# A nanobody against an acyl carrier protein

A serine at the start of a helix, just after an aspartate, marked the site on this target, an acyl carrier protein from Verrucomicrobiota. In this family, that serine carries the phosphopantetheine arm that holds acyl chains.

Target sequence: MPDSRLPRLQRIFRDVLDEPSLQLAEDFSTAAHPEWDSVVMVQIVLAVEQEFGCELEMAQVAEIKSVADILRCLP

Starting nanobody: QVQLVESGGGLVQPGRSLRLSCAASGYDISDAFMAWYRQAPGKQRELVASILNEGRTEYADSVKGRFTISRDNGKNTVYLQMNSLKPEDTAVYYCNVLFDDYWGQGTQVTVSS

All structures were predicted, and every statement about binding rests on computation rather than measurement. Numbering runs sequentially along each chain, without an antibody scheme.

The target's serine, S38, followed D37 and began a helix bearing V39, M41, V42, L46 and E49. A loop through E55 and L56 led to a short helix bearing M58, V61 and A62. A script made swaps in the template, meaning the best design so far.

## Around the target's S38 and M58

The first design combined F33L in CDR1 with D100R in CDR3. The binder's F33 had hydrogen-bonded through its backbone to the target's S38 and rested on M58 and V61. D100 had bonded to the S38 backbone, close to the like-charged D37. Predicted affinity fell sharply. No reliable pose emerged, so any attraction between arginine and D37 went unseen.

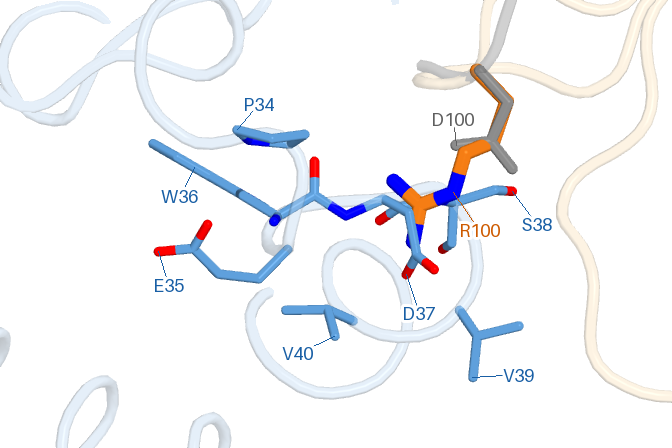
D100R laid onto the earlier pose near target D37, S38 and V39, with the old side chain gray, the new one orange and target residues blue. Throughout, dashed lines are the polar contacts of just the one model drawn; the text counts only contacts that most of the models share.

F33L was next paired with S50M in CDR2, where serine had only grazed the target's M58. In our computational screen, the pair was predicted to strengthen binding, and it became the template. L33 kept the backbone bond to S38, while M50 lay against the target's M58 and A62. Methionine plausibly reached nonpolar surface that serine could not, though neither swap was tested alone.

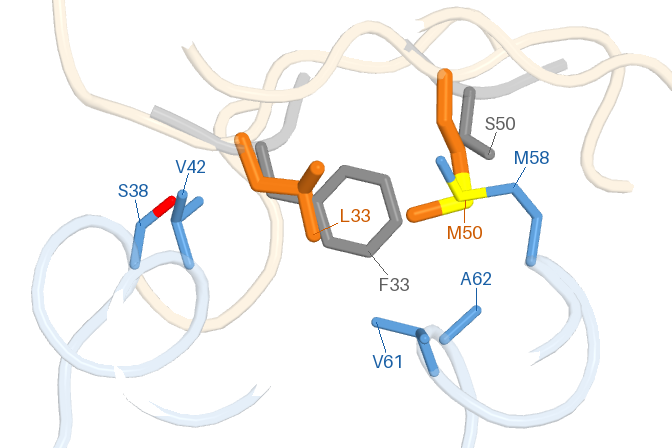
F33L and S50M with target S38, V42, M58, V61 and A62.

## CDR1 and the serine helix

A32F and L33F replaced an alanine that brushed the target's S38, V39 and V42, and the leucine bonded to S38. Modelled in complex with the target, the variant was seemingly a weaker binder. F32 met S38 and V39, and F33 met V42, V45 and V61 but lacked the S38 bond. The binder's D31, L52 and R56 also lost contacts, suggesting that the adjacent rings displaced their neighbours.

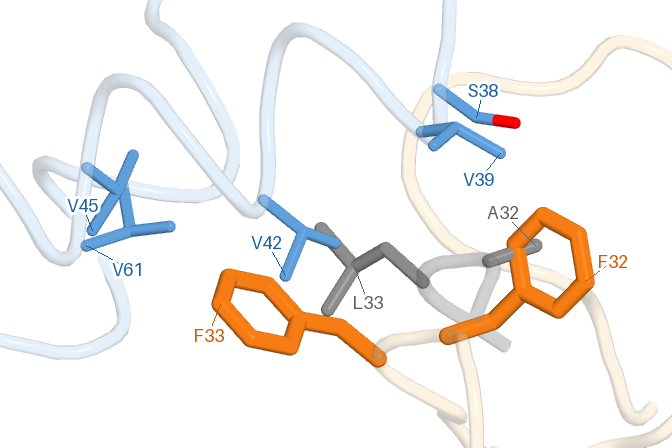
A32F and L33F with target S38, V39, V42, V45 and V61.

Y27R changed a CDR1 tyrosine that lightly touched the target's S38 and V39. With it in place, the binder was predicted to underperform the template. R27 formed a salt bridge with the target's D37, but that apparently did not make up for losing tyrosine, which may have supported the loop.

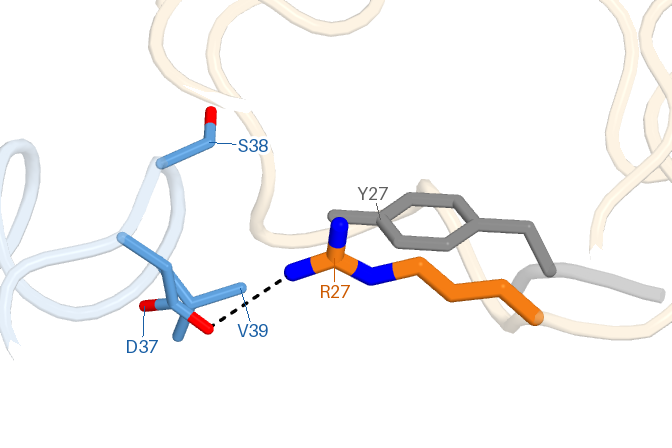
Y27R with target D37, S38 and V39.

## The nonpolar face between the helices

We logged L52R with F99M. The binder's L52 had leaned on the target's M58, and F99 in CDR3 had covered S38, M41, V61 and A62. Computed affinity worsened greatly, and the complex had no dependable pose. A charge against nonpolar surface could have been costly, but the two effects could not be separated.

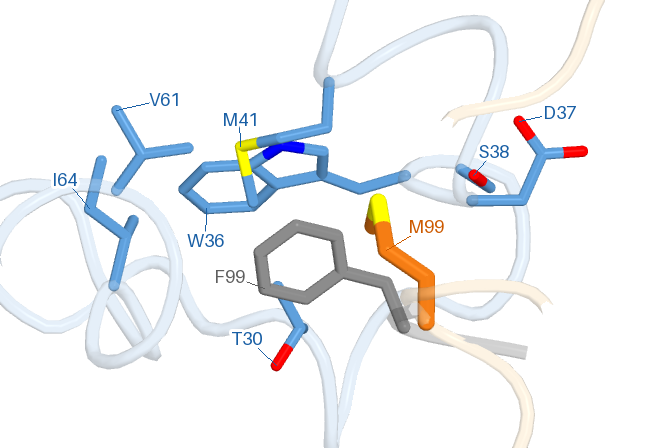
F99M laid onto the earlier pose, with target T30, W36, D37, S38, M41 and V61.

F99R alone replaced that same ring over the target's M41 and V61. The screen predicted weaker binding. The nanobody adopted another pose, with R99 just reaching the target's Q50. The largely nonpolar patch probably had little to offer a long, charged side chain.

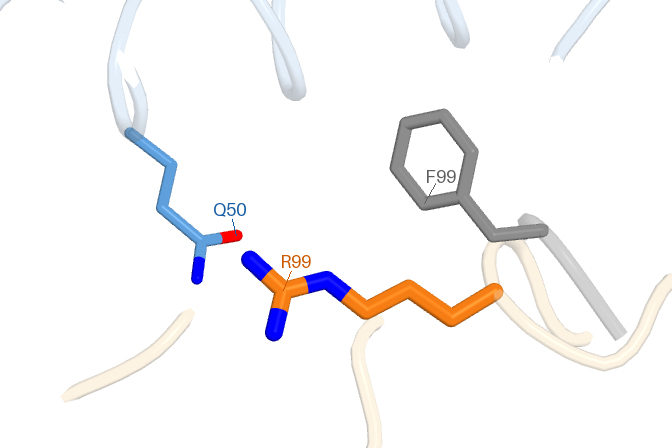
F99R near target Q50, with the old binder laid onto the new pose.

L33K changed the binder residue whose backbone bonded to the target's S38. The modelled variant looked like a far weaker binder. The pose changed here too, leaving K33 in faint contact with the target's L46. Lysine can make the same backbone bond, so the likely trouble was its charge among nonpolar residues.

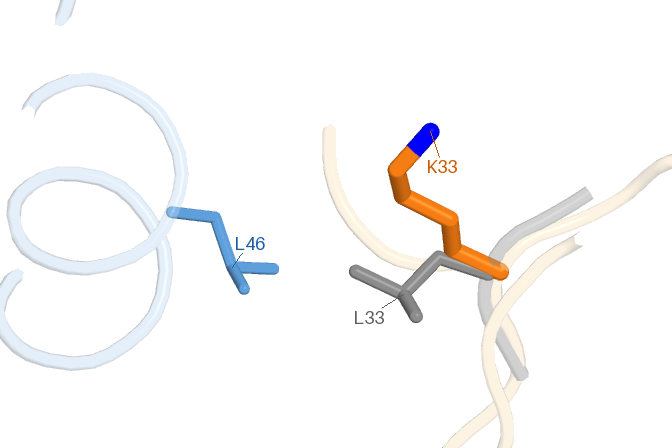
L33K near target L46, with the old binder laid onto the new pose.

## The rim near the target's V39

Y27R and A32K placed positive charges at two binder positions that had skimmed the target's S38 and V39. This design was expected to fall far short of the template. It could not be placed with confidence. Since Y27R alone had cost less, lysine probably added a penalty, perhaps by crowding the helix.

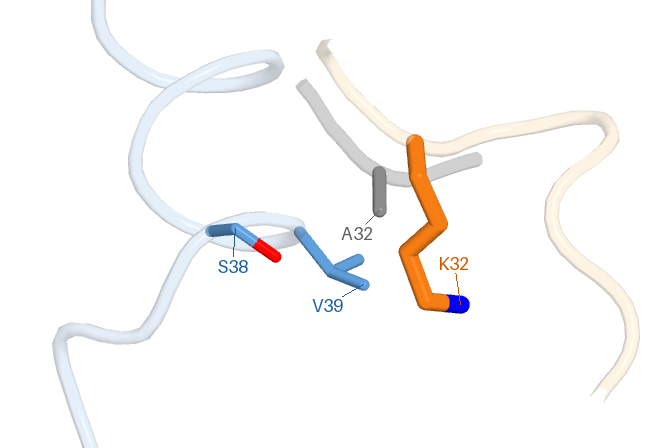
A32K with target S38 and V39.

We then logged Y27F, removing only the hydroxyl from the tyrosine beside the target's S38 and V39. Predicted affinity worsened. F27 made no lasting target contact, and the binder's L33 lost its S38 bond, although D100 also left its like-charged neighbour D37. Together with Y27R, this suggested that tyrosine, hydroxyl included, helped position CDR1.

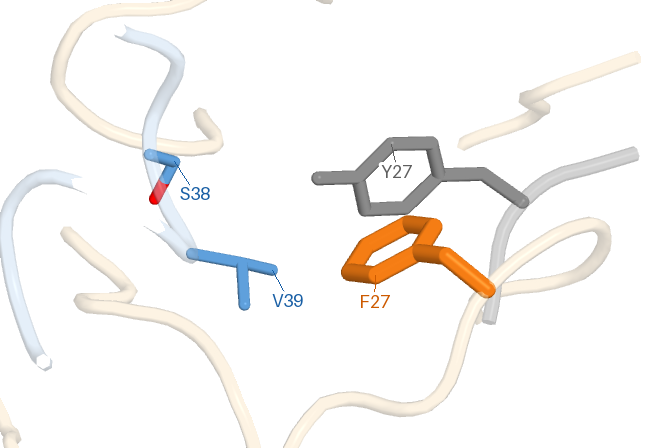
Y27F with target S38 and V39.

D31E lengthened a CDR1 aspartate lying on the target's V39, while L33P replaced the leucine bonded to S38. The pair was predicted to weaken binding severely, and no trustworthy pose was found. Proline lacks a backbone NH and restricts loop shape, making it a plausible cause, but D31E was not tested separately.

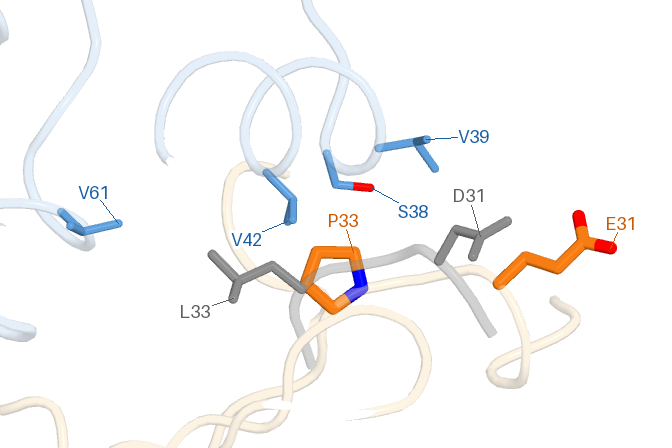
D31E and L33P with target S38, V39, V42 and V61.

## CDR2 and CDR3 along the serine helix

L33V shortened the leucine at the target's S38, and N53R replaced a CDR2 asparagine with no consistent target contact. In the model, this seemed a much weaker binder. Its placement was uncertain, so the contacts could not show whether the branched valine or the new charge mattered more.

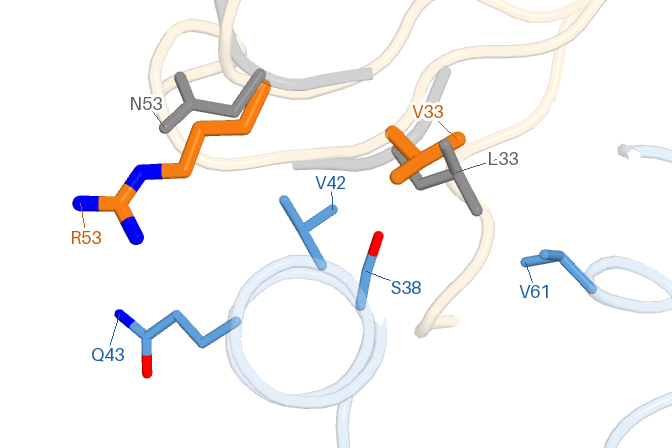
L33V and N53R laid onto the earlier pose, with target S38, V42, Q43 and V61.

N53T changed that same asparagine on its own. With threonine in place, the binder was predicted to outbind the template, and it took over that role. T53 just touched the target's L46. Its methyl group may have suited this nonpolar edge, though so light a contact hardly explained the gain.

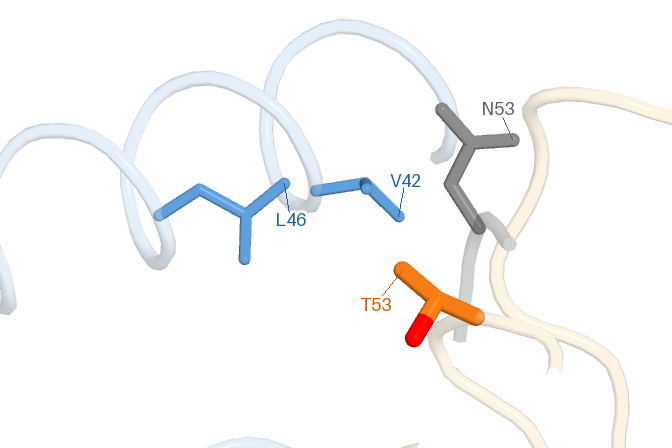
N53T with target V42 and L46.

We logged L52I with F99T. The binder's L52 now rested on the target's V45, and F99 still covered S38, M41, V61 and A62. Predicted affinity improved, and both swaps entered the template. I52 only brushed V42, while T99 fitted against T30, D37, S38 and M41. The binder's L33 gained contact with M41 and V61, and M50 with A62. Threonine may have suited the polar loop edge while freeing room for L33, but its share of the gain was not isolated.

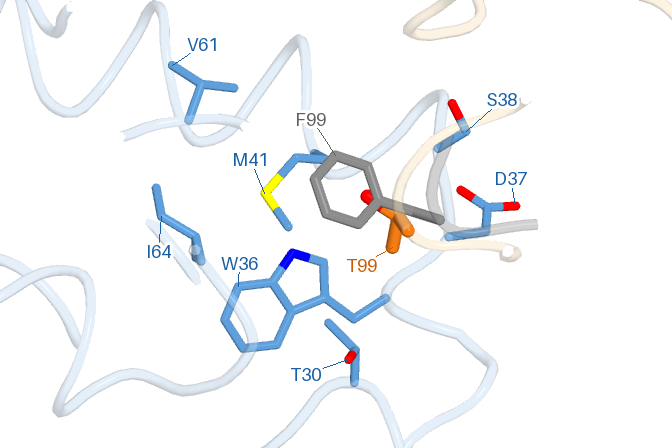
F99T with target T30, W36, D37, S38, M41 and V61.

T53P and E54N altered neighbouring CDR2 residues: threonine had grazed the target's V42 and L46, and glutamate had made no stable contact. The screen predicted much weaker binding. P53 pressed on V42, N54 brushed L46, and the binder's L98 reached V61. However, L33 and M50 both came off V61, and framework residue L47 came off M58. A reshaped loop may have sacrificed central packing for contacts at the edge.

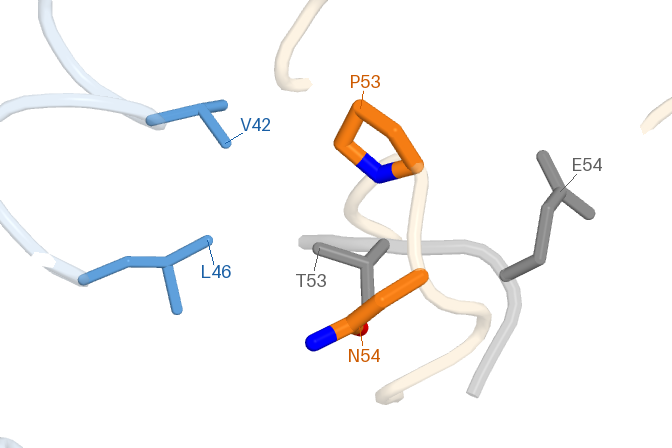
T53P and E54N with target V42 and L46.

## The polar anchors and their neighbours

A32M came with D100L. The binder's A32 had sat lightly over the target's S38, V39 and V42, while D100 lay against D37 and S38 and bonded to the S38 backbone. The modelled variant was seemingly far weaker. M32 met S38 and V39, but L100 had no persistent contact. T99 picked up a bond to the S38 backbone yet left T30, and D31 left V39. Losing aspartate's hydrogen bond, adding bulk at position 32, or both could have been responsible.

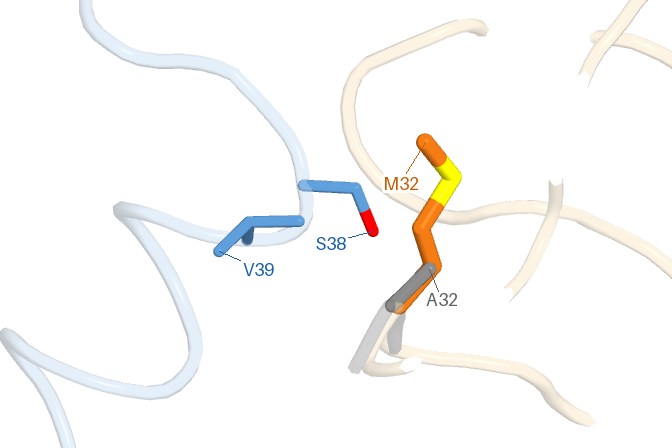
A32M with target S38 and V39.

L33F returned with R56Y. The binder's L33 now touched the target's M41, V42 and V61 as well as bonding to S38. R56 in CDR2 formed salt bridges with E49 and E55 and bonded to the L56 backbone. With both swaps, the binder was predicted to trail the template badly, and no credible pose remained. Tyrosine could not replace the salt bridges, and phenylalanine may have crowded a snug site.

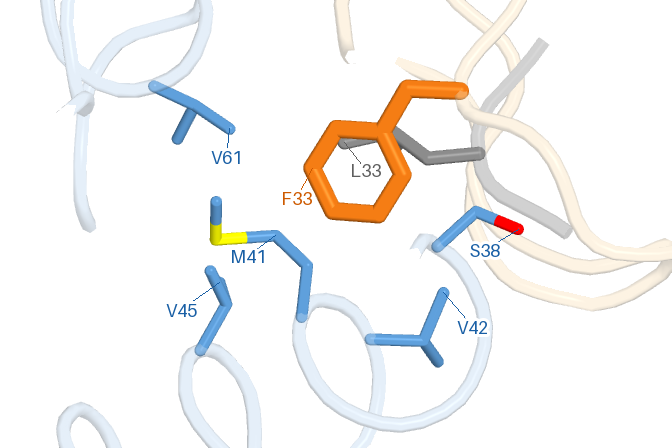
L33F with target S38, M41, V42, V45 and V61.

We logged D31G, deleting the binder side chain that lay on the target's V39. Computed affinity improved, and this design became the template. G31 only skimmed S38, V39 and V42. Removing a carboxylate from a nonpolar surface on an acidic target may have helped, as may glycine's backbone freedom.

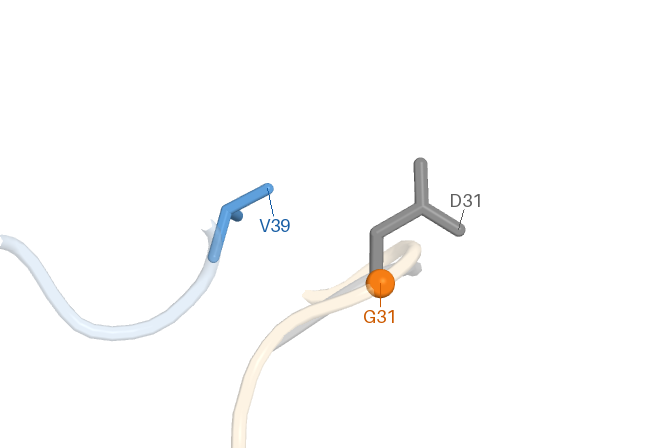
D31G with target V39.

I52L restored leucine where the binder's isoleucine lightly touched the target's V42 and L46. The screen predicted weaker binding. L52 made similarly faint contact with V42 and V45, so the contacts did not explain the loss. The result did suggest that isoleucine had contributed to the earlier paired gain.

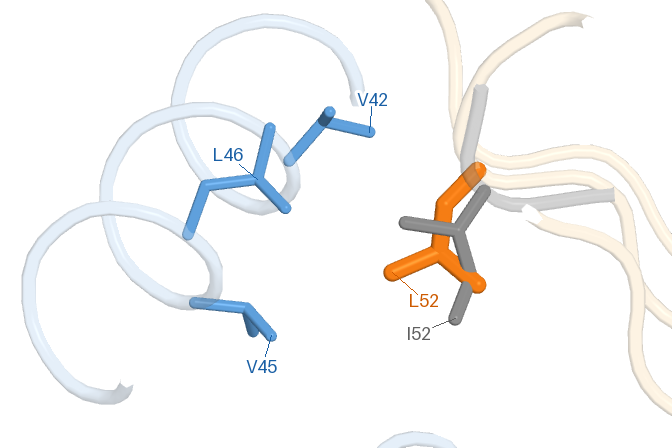
I52L with target V42, V45 and L46.

## What the predictions favor

The best design carried D31G, F33L, S50M, L52I, N53T and F99T. It was predicted to bind far better than the starting nanobody, with a confidently modelled interface.

Final sequence: QVQLVESGGGLVQPGRSLRLSCAASGYDISGALMAWYRQAPGKQRELVAMIITEGRTEYADSVKGRFTISRDNGKNTVYLQMNSLKPEDTAVYYCNVLTDDYWGQGTQVTVSS

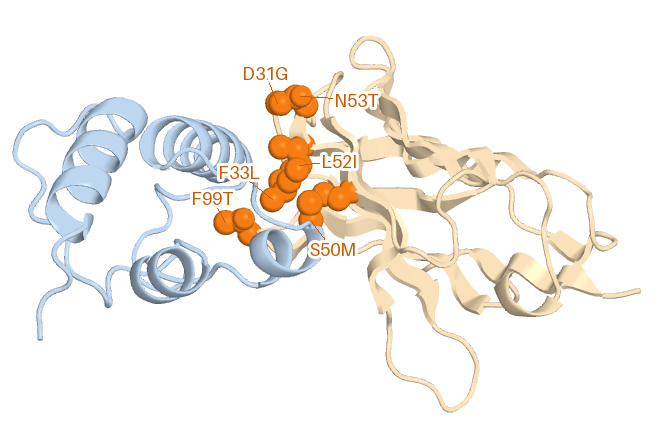
The final complex, with the target pale blue, the binder pale orange and side chains that differ from the start as orange spheres.

The predictions favored a flexible nonpolar centre held between polar anchors. The binder's L33 covered the target's V42 and V61, M50 covered M58, V61 and A62, and L47, E58 and L98 added packing on the short helix. The target's S38 was held by the backbones of binder L33 and L98 and by D100, with the small, polar T99 alongside. Across the site, the binder's R56 paired with the target's E49 and E55. D100 and R56 were only changed in paired swaps, so their importance was inferred largely from their contacts.

At the binder's rim, the predictions favored tyrosine at 27, glycine at 31, alanine at 32, isoleucine at 52 and threonine at 53. They argued against positive charge at 27, 33 or 99 and, less directly, against bulk at 32 or proline at 33 or 53. New edge contacts were best avoided when they came at the expense of the S38 bonds or the packing on M58 and V61.